Student: A helical phenylalanine sits in the binding site of this target, a PqqD family protein from a Bdellovibrionales bacterium. The binder is a nanobody.

Target: MWKQHKDVVTQENKEGAFLLHMQTGVYFGLDEVGKIIWSQLKNSCNTKDIYEFIASSYNIPIHQAKSDTLEFIQHLQENELIVEEL

Starting binder: QVQLQESGGGLVQAGGSLRLSCAASGSVHLISETGWYRQAPGKQRELLASITSGGRKSYADSVKDRFTISRDNAKNTVYLQINSLKPEDTAVYYCNSIVPLTPSIVTIYWGQGTQVTVSS

This is the structural model for those sequences.
């Protein structure tokens, strides 16, 4: 289960989102799809629920949604933007 | 990691010109776009111009006749030439650079800013 890091400030707009990690001081930008995945992580969420939602929302094959979502989640984790919850 | 340092600001009389520099270091080959912004006291930060790694330039309408963005790849430096300066151009000028992580995530690096003061 993954959840947004408590020290990440989010500013959403129509085209995406801007993130600031208050502890690292690093800024990030998300596009529209990235914003949608990020919003799923406001509450603790497992990766399968996320990529199933993306596959349904964008009408794409589940294996492609899974691959894209796992890559996105990996980058969020590597940049300390999300934390794992049991 | 990308570090940005602005320079070239200072005090100048109205009608004058300055060339601002945004020198990049670190993982500079990953930069997809660099932009110049300014922020006057009590105002929001304003995008002035940007240049992509492919060389495509964009300008805000308010400055497109007076400002020119350019890049020197050998020096990893993006310039903003600011001409016909007016007192209302007085601000701190910032650069940023965008580094893509995935198609959906970018990292944004900011410089510390350089002061431009235009006297009448």
């Amino acid at each position: 289960m993954w959840k947004q890091h408590k020290d990440v400030v989010t500013q959403e707009n129509k085209e995406g989102a801007f993130l600031l990690h208050m502890q690292t001081g690093v800024y990030f930008g998300l596009d529209e799809v990235g914003k949608i995945i990020w919003s799923q992580l406001k509450n603790s969420c497992n990766t399968k629920d996320i990529y199933e939602f993306i596959a349904s929302s964008y009408n794409i094959p589940i294996h492609q949604a899974k691959s894209d979502t796992l890559e996105f989640i990996q980058h969020l984790q590597e940049n300390e933007l999300i934390v794992e919850e049991l | 990691q990308v570090q940005l340092q602005e320079s070239g600001g200072g005090l100048v009389q109205a009608g004058g010109s300055l060339r601002l520099s945004c020198a990049a270091s670190g993982s500079v080959h990953l930069i997809s776009e660099t932009g110049w912004y300014r922020q006057a006291p009590g105002k929001q930060r304003e995008l002035l111009a940007s240049i992509t790694s492919g060389g495509r330039k964009s300008y805000a309408d308010s400055v497109k006749d007076r400002f020119t963005i350019s890049r020197d790849n050998a020096k990893n430096t993006v310039y903003l030439q600011i001409n016909s300066l007016k007192p209302e151009d007085t601000a701190v000028y910032y650069c940023n650079s965008i580094v893509p992580l995935t198609p959906s995530i970018v990292t944004i690096y900011w410089g510390q800013g350089t002061q431009v003061t235009v006297s009448s």

How do they meet?

Tutor: Every structure and outcome here is a model's prediction, plausible but untested by experiment. Numbering is sequential along each chain. Residues above 100 are the binder's, and the rest are the target's unless I say otherwise.

That phenylalanine is Phe72, touched by Ser104 and Ile105 of the binder's CDR3 loop. The loop also follows a target strand, with backbone hydrogen bonds joining Ser104 to Asp31, Val106 to Gly29 and Ile108 to Tyr27. Each step modifies the working design, the best so far.

Student: What do P103T, I105L and V106P do?

Tutor: Predicted binding is sharply reduced, with no reliable pose. Proline lacks a backbone NH and may break the pairing with Gly29, though the swaps aren't separated. The start remains the working design.

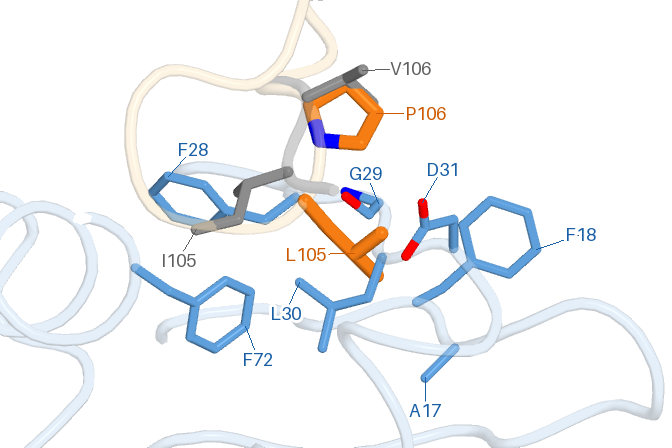
I105L and V106P overlaid on the earlier pose near Gly29 and Phe72, with old side chains gray, new ones orange and target residues blue. Throughout, dashed lines are the polar contacts of just the one model drawn; the description keeps to bonds found in a majority of the models.

Student: And L101Y with S104L?

Tutor: They rank far worse and are dropped. Leu101 lay against Phe28, and Ser104 had an additional hydrogen bond to Asp31. The variant's placement is too uncertain to show which change matters.

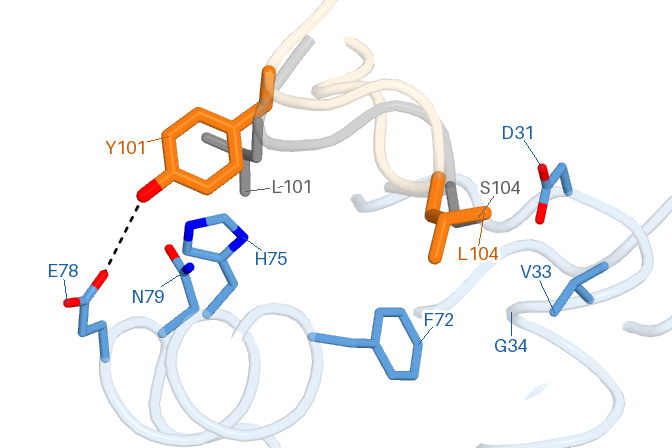
S104L and L101Y with target Asp31, Phe72 and His75.

Student: What about S104Y and V106S?

Tutor: Predicted binding is improved, and this becomes the working design. Tyr104 keeps the backbone bond to Asp31 and the Phe72 contact while reaching Val33, Gly34, Ile37 and Asp68. Ser106 still bonds to Gly29 but loses valine's packing. Filling the pocket between the helices with a ring probably outweighs that loss.

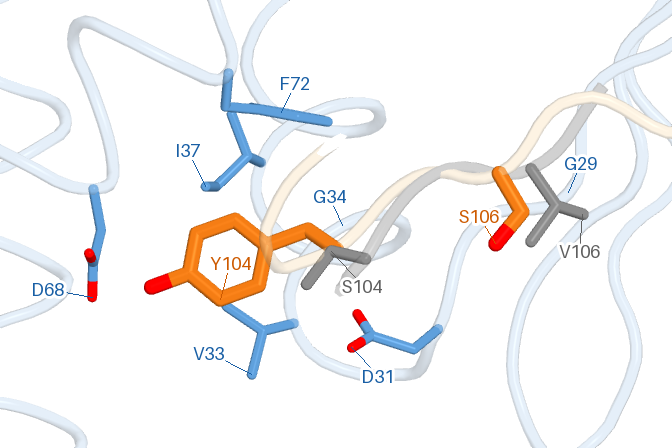
S104Y and V106S with target Gly29, Val33, Ile37 and Phe72.

Student: How do Y104K, S106R and I108R fare?

Tutor: Far worse in the ranking, so none stays. The model cannot place the binder reliably. Positive charges probably suit neither Tyr104's largely nonpolar pocket nor Ile108's aromatic patch of Phe18, Tyr27 and Phe28.

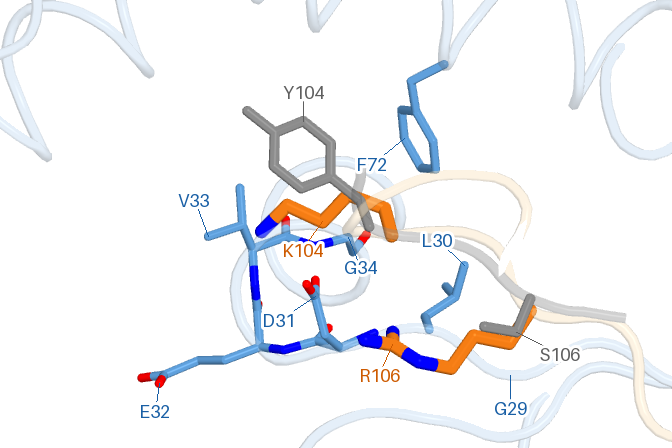
Y104K and S106R overlaid on the earlier pose near target Gly29, Asp31 and Phe72.

Student: What comes of L101Y and I108V?

Tutor: The modelled interaction gets weaker, and both are discarded. Tyr101 touches His75 where leucine touched Phe28. Val108 keeps the aromatic patch but, one carbon smaller, loses Gly29. Either loss could contribute.

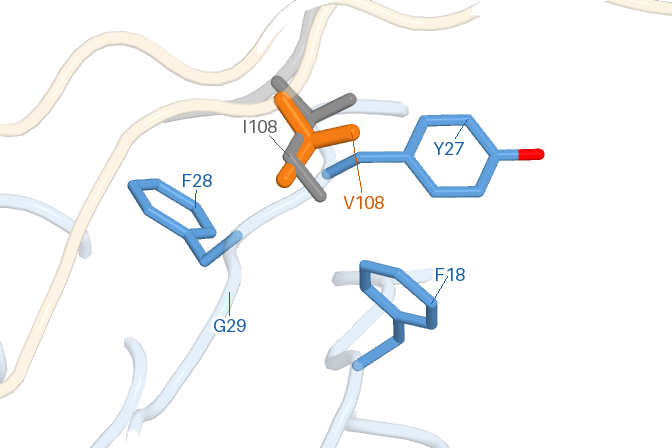
I108V with target Phe18, Tyr27, Phe28 and Gly29.

Student: And I105L with T107V?

Tutor: This step is predicted to be helpful, and both carry forward. Leu105 keeps Phe28 and Phe72 and adds His75 and Leu76, though Leu30 drops out in this model. Val107 rests on Phe28, which threonine only grazed, while Leu101 loses that ring. Replacing threonine's hydroxyl with a methyl plausibly suits the oily surface.

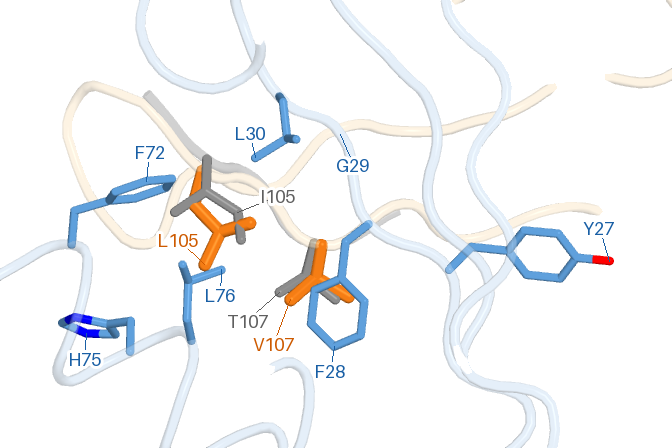
I105L and T107V with target Phe28, Phe72, His75 and Leu76.

Student: What do Y104W and S106A do?

Tutor: The result is expected to be a stronger binder and becomes the working design. Trp104's larger ring system gives up Gly34 but reaches Ile54 and Thr69. Ala106 simply preserves the backbone bond to Gly29, so a fuller pocket is the likelier explanation.

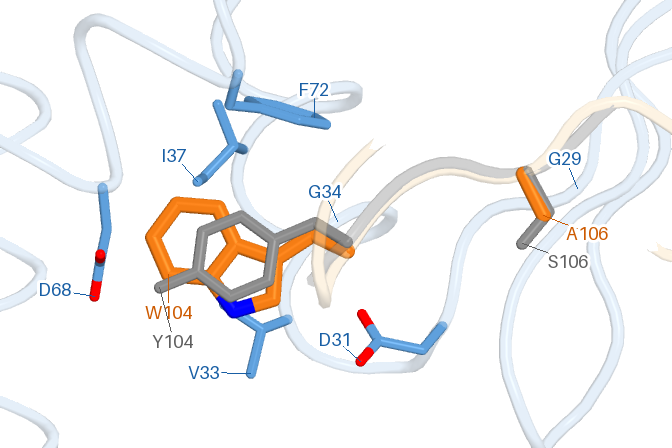
Y104W and S106A with target Gly29, Ile37, Asp68 and Phe72.

Student: How about P103M and W104L?

Tutor: Predicted binding is reduced, so neither is kept. Met103, like proline, only brushes Asp31. Leu104 retains the backbone bond but lies against just Val33 and Phe72, apparently leaving much of the pocket empty.

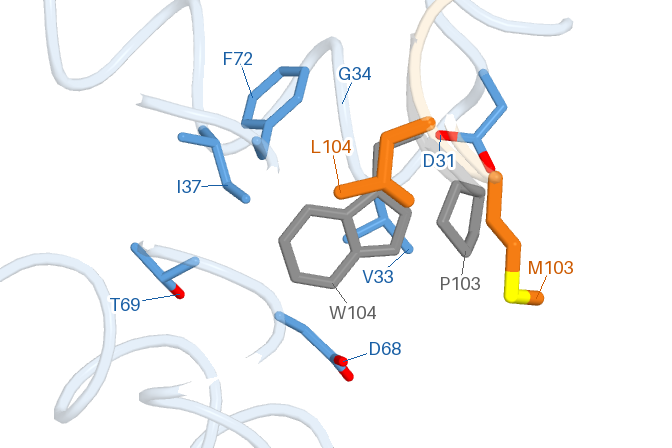
W104L and P103M with target Asp31, Val33, Ile37 and Phe72.

Student: And L105P with I108V?

Tutor: They rank far worse, give no dependable pose and are dropped. In the working design, Leu105 nestles among Phe28, Leu30, Phe72, His75 and Leu76. Proline probably cannot fill that space and may distort the loop, while valine also trims position 108.

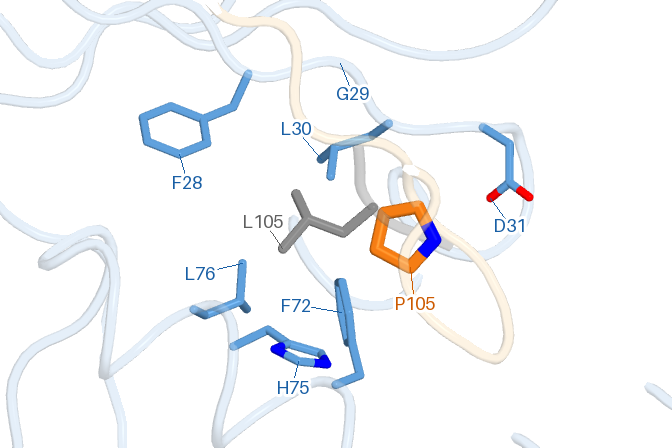
L105P with target Phe28, Leu30, Phe72 and Leu76.

Student: What happens with A106L and I108Y?

Tutor: The modelled interaction weakens, and the working design stands. Both backbone bonds survive, Leu106 adds packing against Gly29, and Tyr108 keeps isoleucine's partners. Trp104 loses Thr69, but the contacts don't clearly explain the result.

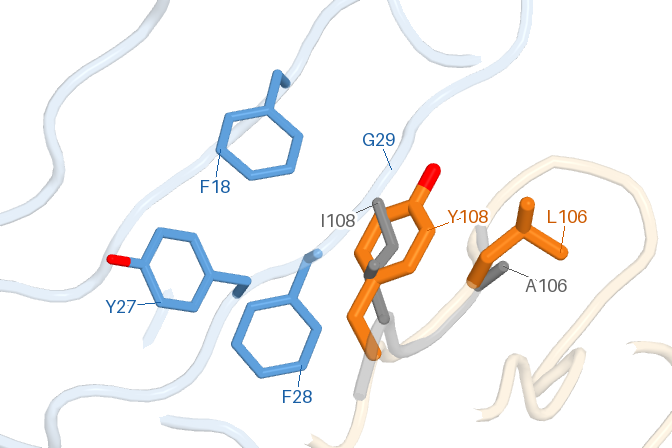
I108Y and A106L with target Phe18, Tyr27 and Gly29.

Student: What about T102N and L105M?

Tutor: Predicted binding is essentially unchanged, so the working design stays. Methionine, also nonpolar, touches the same residues as Leu105. Asn102 adds a Phe72 contact and a hydrogen bond to His75 without evident net benefit.

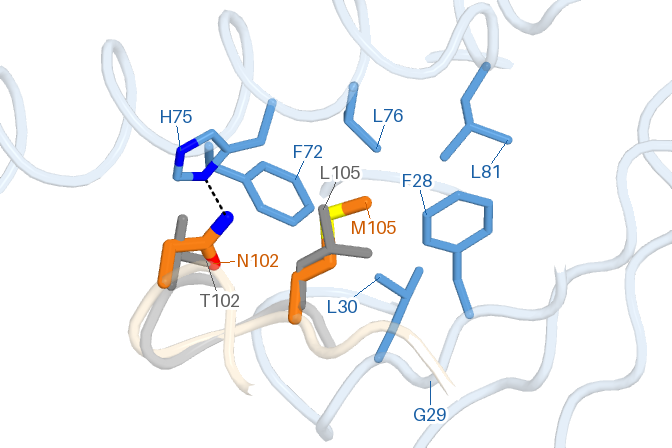
L105M and T102N with target Phe28, Phe72 and His75.

Student: And T102K, L105Q and A106L?

Tutor: Together they are predicted to be very harmful and are discarded. Lys102 loses His75 and hardly reaches Glu71. Gln105 hydrogen-bonds to His75 but loses Leu30 and Leu76, while Leu106 spreads over Gly29 to Asp31. Burying a polar amide among oily residues is a likely cost. The binder's Glu33 also nears the like-charged Glu15, although the binder's Arg56 forms a salt bridge there.

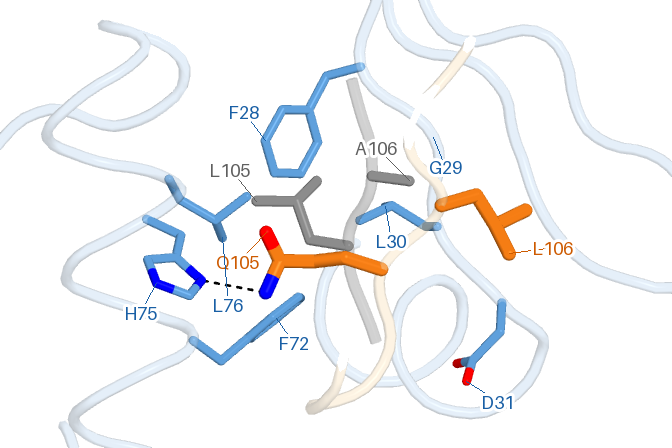
L105Q and A106L with target Gly29, Leu30, His75 and Leu76.

Student: How do L105W and I108V fare?

Tutor: Predicted binding is greatly reduced, and neither stays. No trustworthy pose emerges. Tryptophan may be too bulky for leucine's space between Phe28 and Phe72, though the shortened 108 could share the blame.

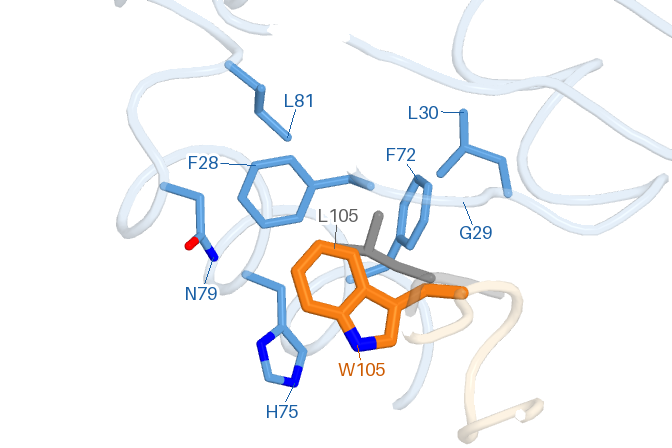
L105W with target Phe28, Leu30, Phe72 and His75.

Student: What do T102G, P103R and A106V do?

Tutor: The modelled interaction gets stronger, and all three join the working design. Arg103 forms a salt bridge with Asp68, whereas proline merely grazed Asp31. Val106 adds packing against Gly29, and Gly102 largely lets go of Glu71 and His75. Nearby, Leu101 regains Phe28 and Trp104 regains Gly34, while Ile108 loses Gly29. The charge pair is an appealing explanation, but no swap is isolated.

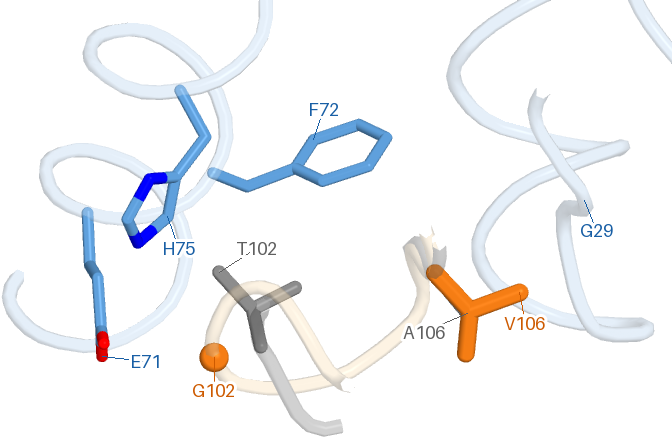
A106V and T102G with target Gly29, Glu71 and His75.

Student: And L101A, L105R and I108Q?

Tutor: That variant is expected to be a much weaker binder and is dropped. The pose moves, Ala101 loses Phe28 and His75, and Arg105 bonds to His75 but abandons Leu30 and Leu76. Gln108 loses Phe28 and the backbone bond to Tyr27. New polar contacts seem a poor substitute for nonpolar packing here.

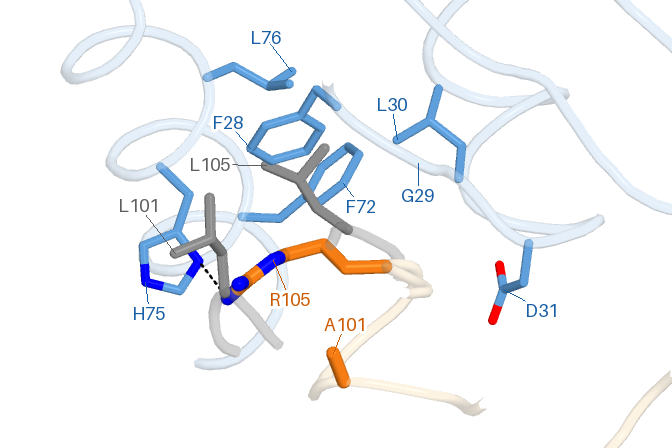
L105R and L101A with target Phe28, Leu30, His75 and Leu76.

Student: What about V107F and I108T?

Tutor: They rank far worse and aren't kept. The binder shifts so that Phe107 reaches beyond Phe28 to Leu105's other usual partners, and Thr108 bonds to Gly29 instead of Tyr27. Arg103's salt bridge disappears. The loop appears to have slipped along the strand.

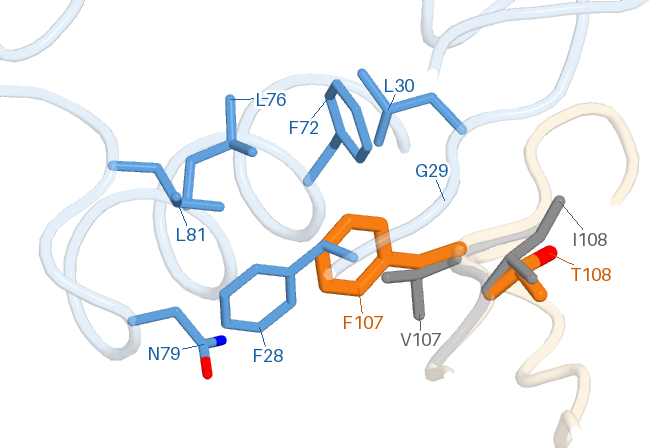
V107F and I108T near target Phe28, Gly29 and Phe72, with the old binder overlaid on the new pose.

Student: And L101F with G102S?

Tutor: Predicted binding is sharply reduced, so both are discarded. Ser102 gains packing against Glu71 and His75 and a hydrogen bond to the latter, but Phe101 loses Phe28 and Leu105 loses His75. Crowding around that histidine is possible, though the contacts hardly explain so large a drop.

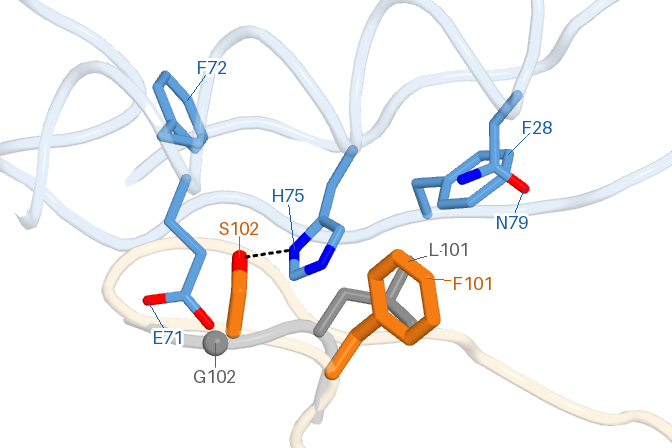
L101F and G102S with target Phe28, Glu71 and His75.

Student: Which design comes out best?

Tutor: The one carrying T102G, P103R, S104W, I105L and T107V, with position 106 back at valine. It ranks far better than the start, and its interface is confidently predicted.

Final binder: QVQLQESGGGLVQAGGSLRLSCAASGSVHLISETGWYRQAPGKQRELLASITSGGRKSYADSVKDRFTISRDNAKNTVYLQINSLKPEDTAVYYCNSIVPLGRWLVVIYWGQGTQVTVSS

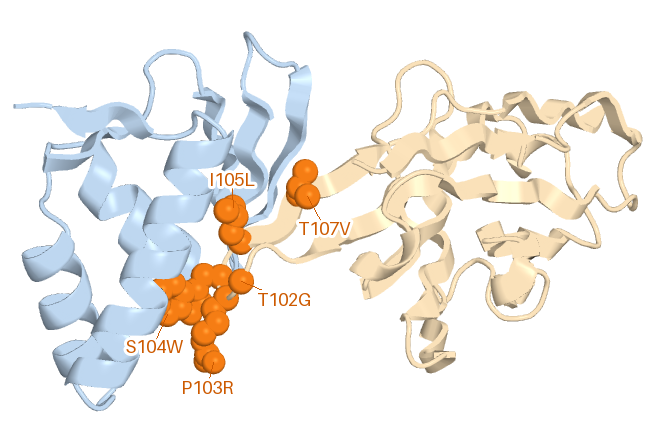
The final complex, with the target pale blue, the binder pale orange and side chains that differ from the start as orange spheres.

Student: So what does this target want?

Tutor: The predictions favor a loop whose backbone pairs with Tyr27, Gly29 and Asp31, anchored by well-fitted nonpolar side chains. They prefer a large aromatic at 104, especially tryptophan, and leucine or perhaps methionine at 105, both against Phe72. Leu101, Val107 and Ile108 cover Phe28, while framework Trp110 rests on Tyr27. Arg103 beside Asp68, Gly102 and Val106 are favored as a group.

Judging from combined swaps, the predictions disfavor proline at 105 or 106, charged or polar replacements at 105 and 108, shrinking 104 or 108, and aromatic rings at 101, 105, 107 or 108.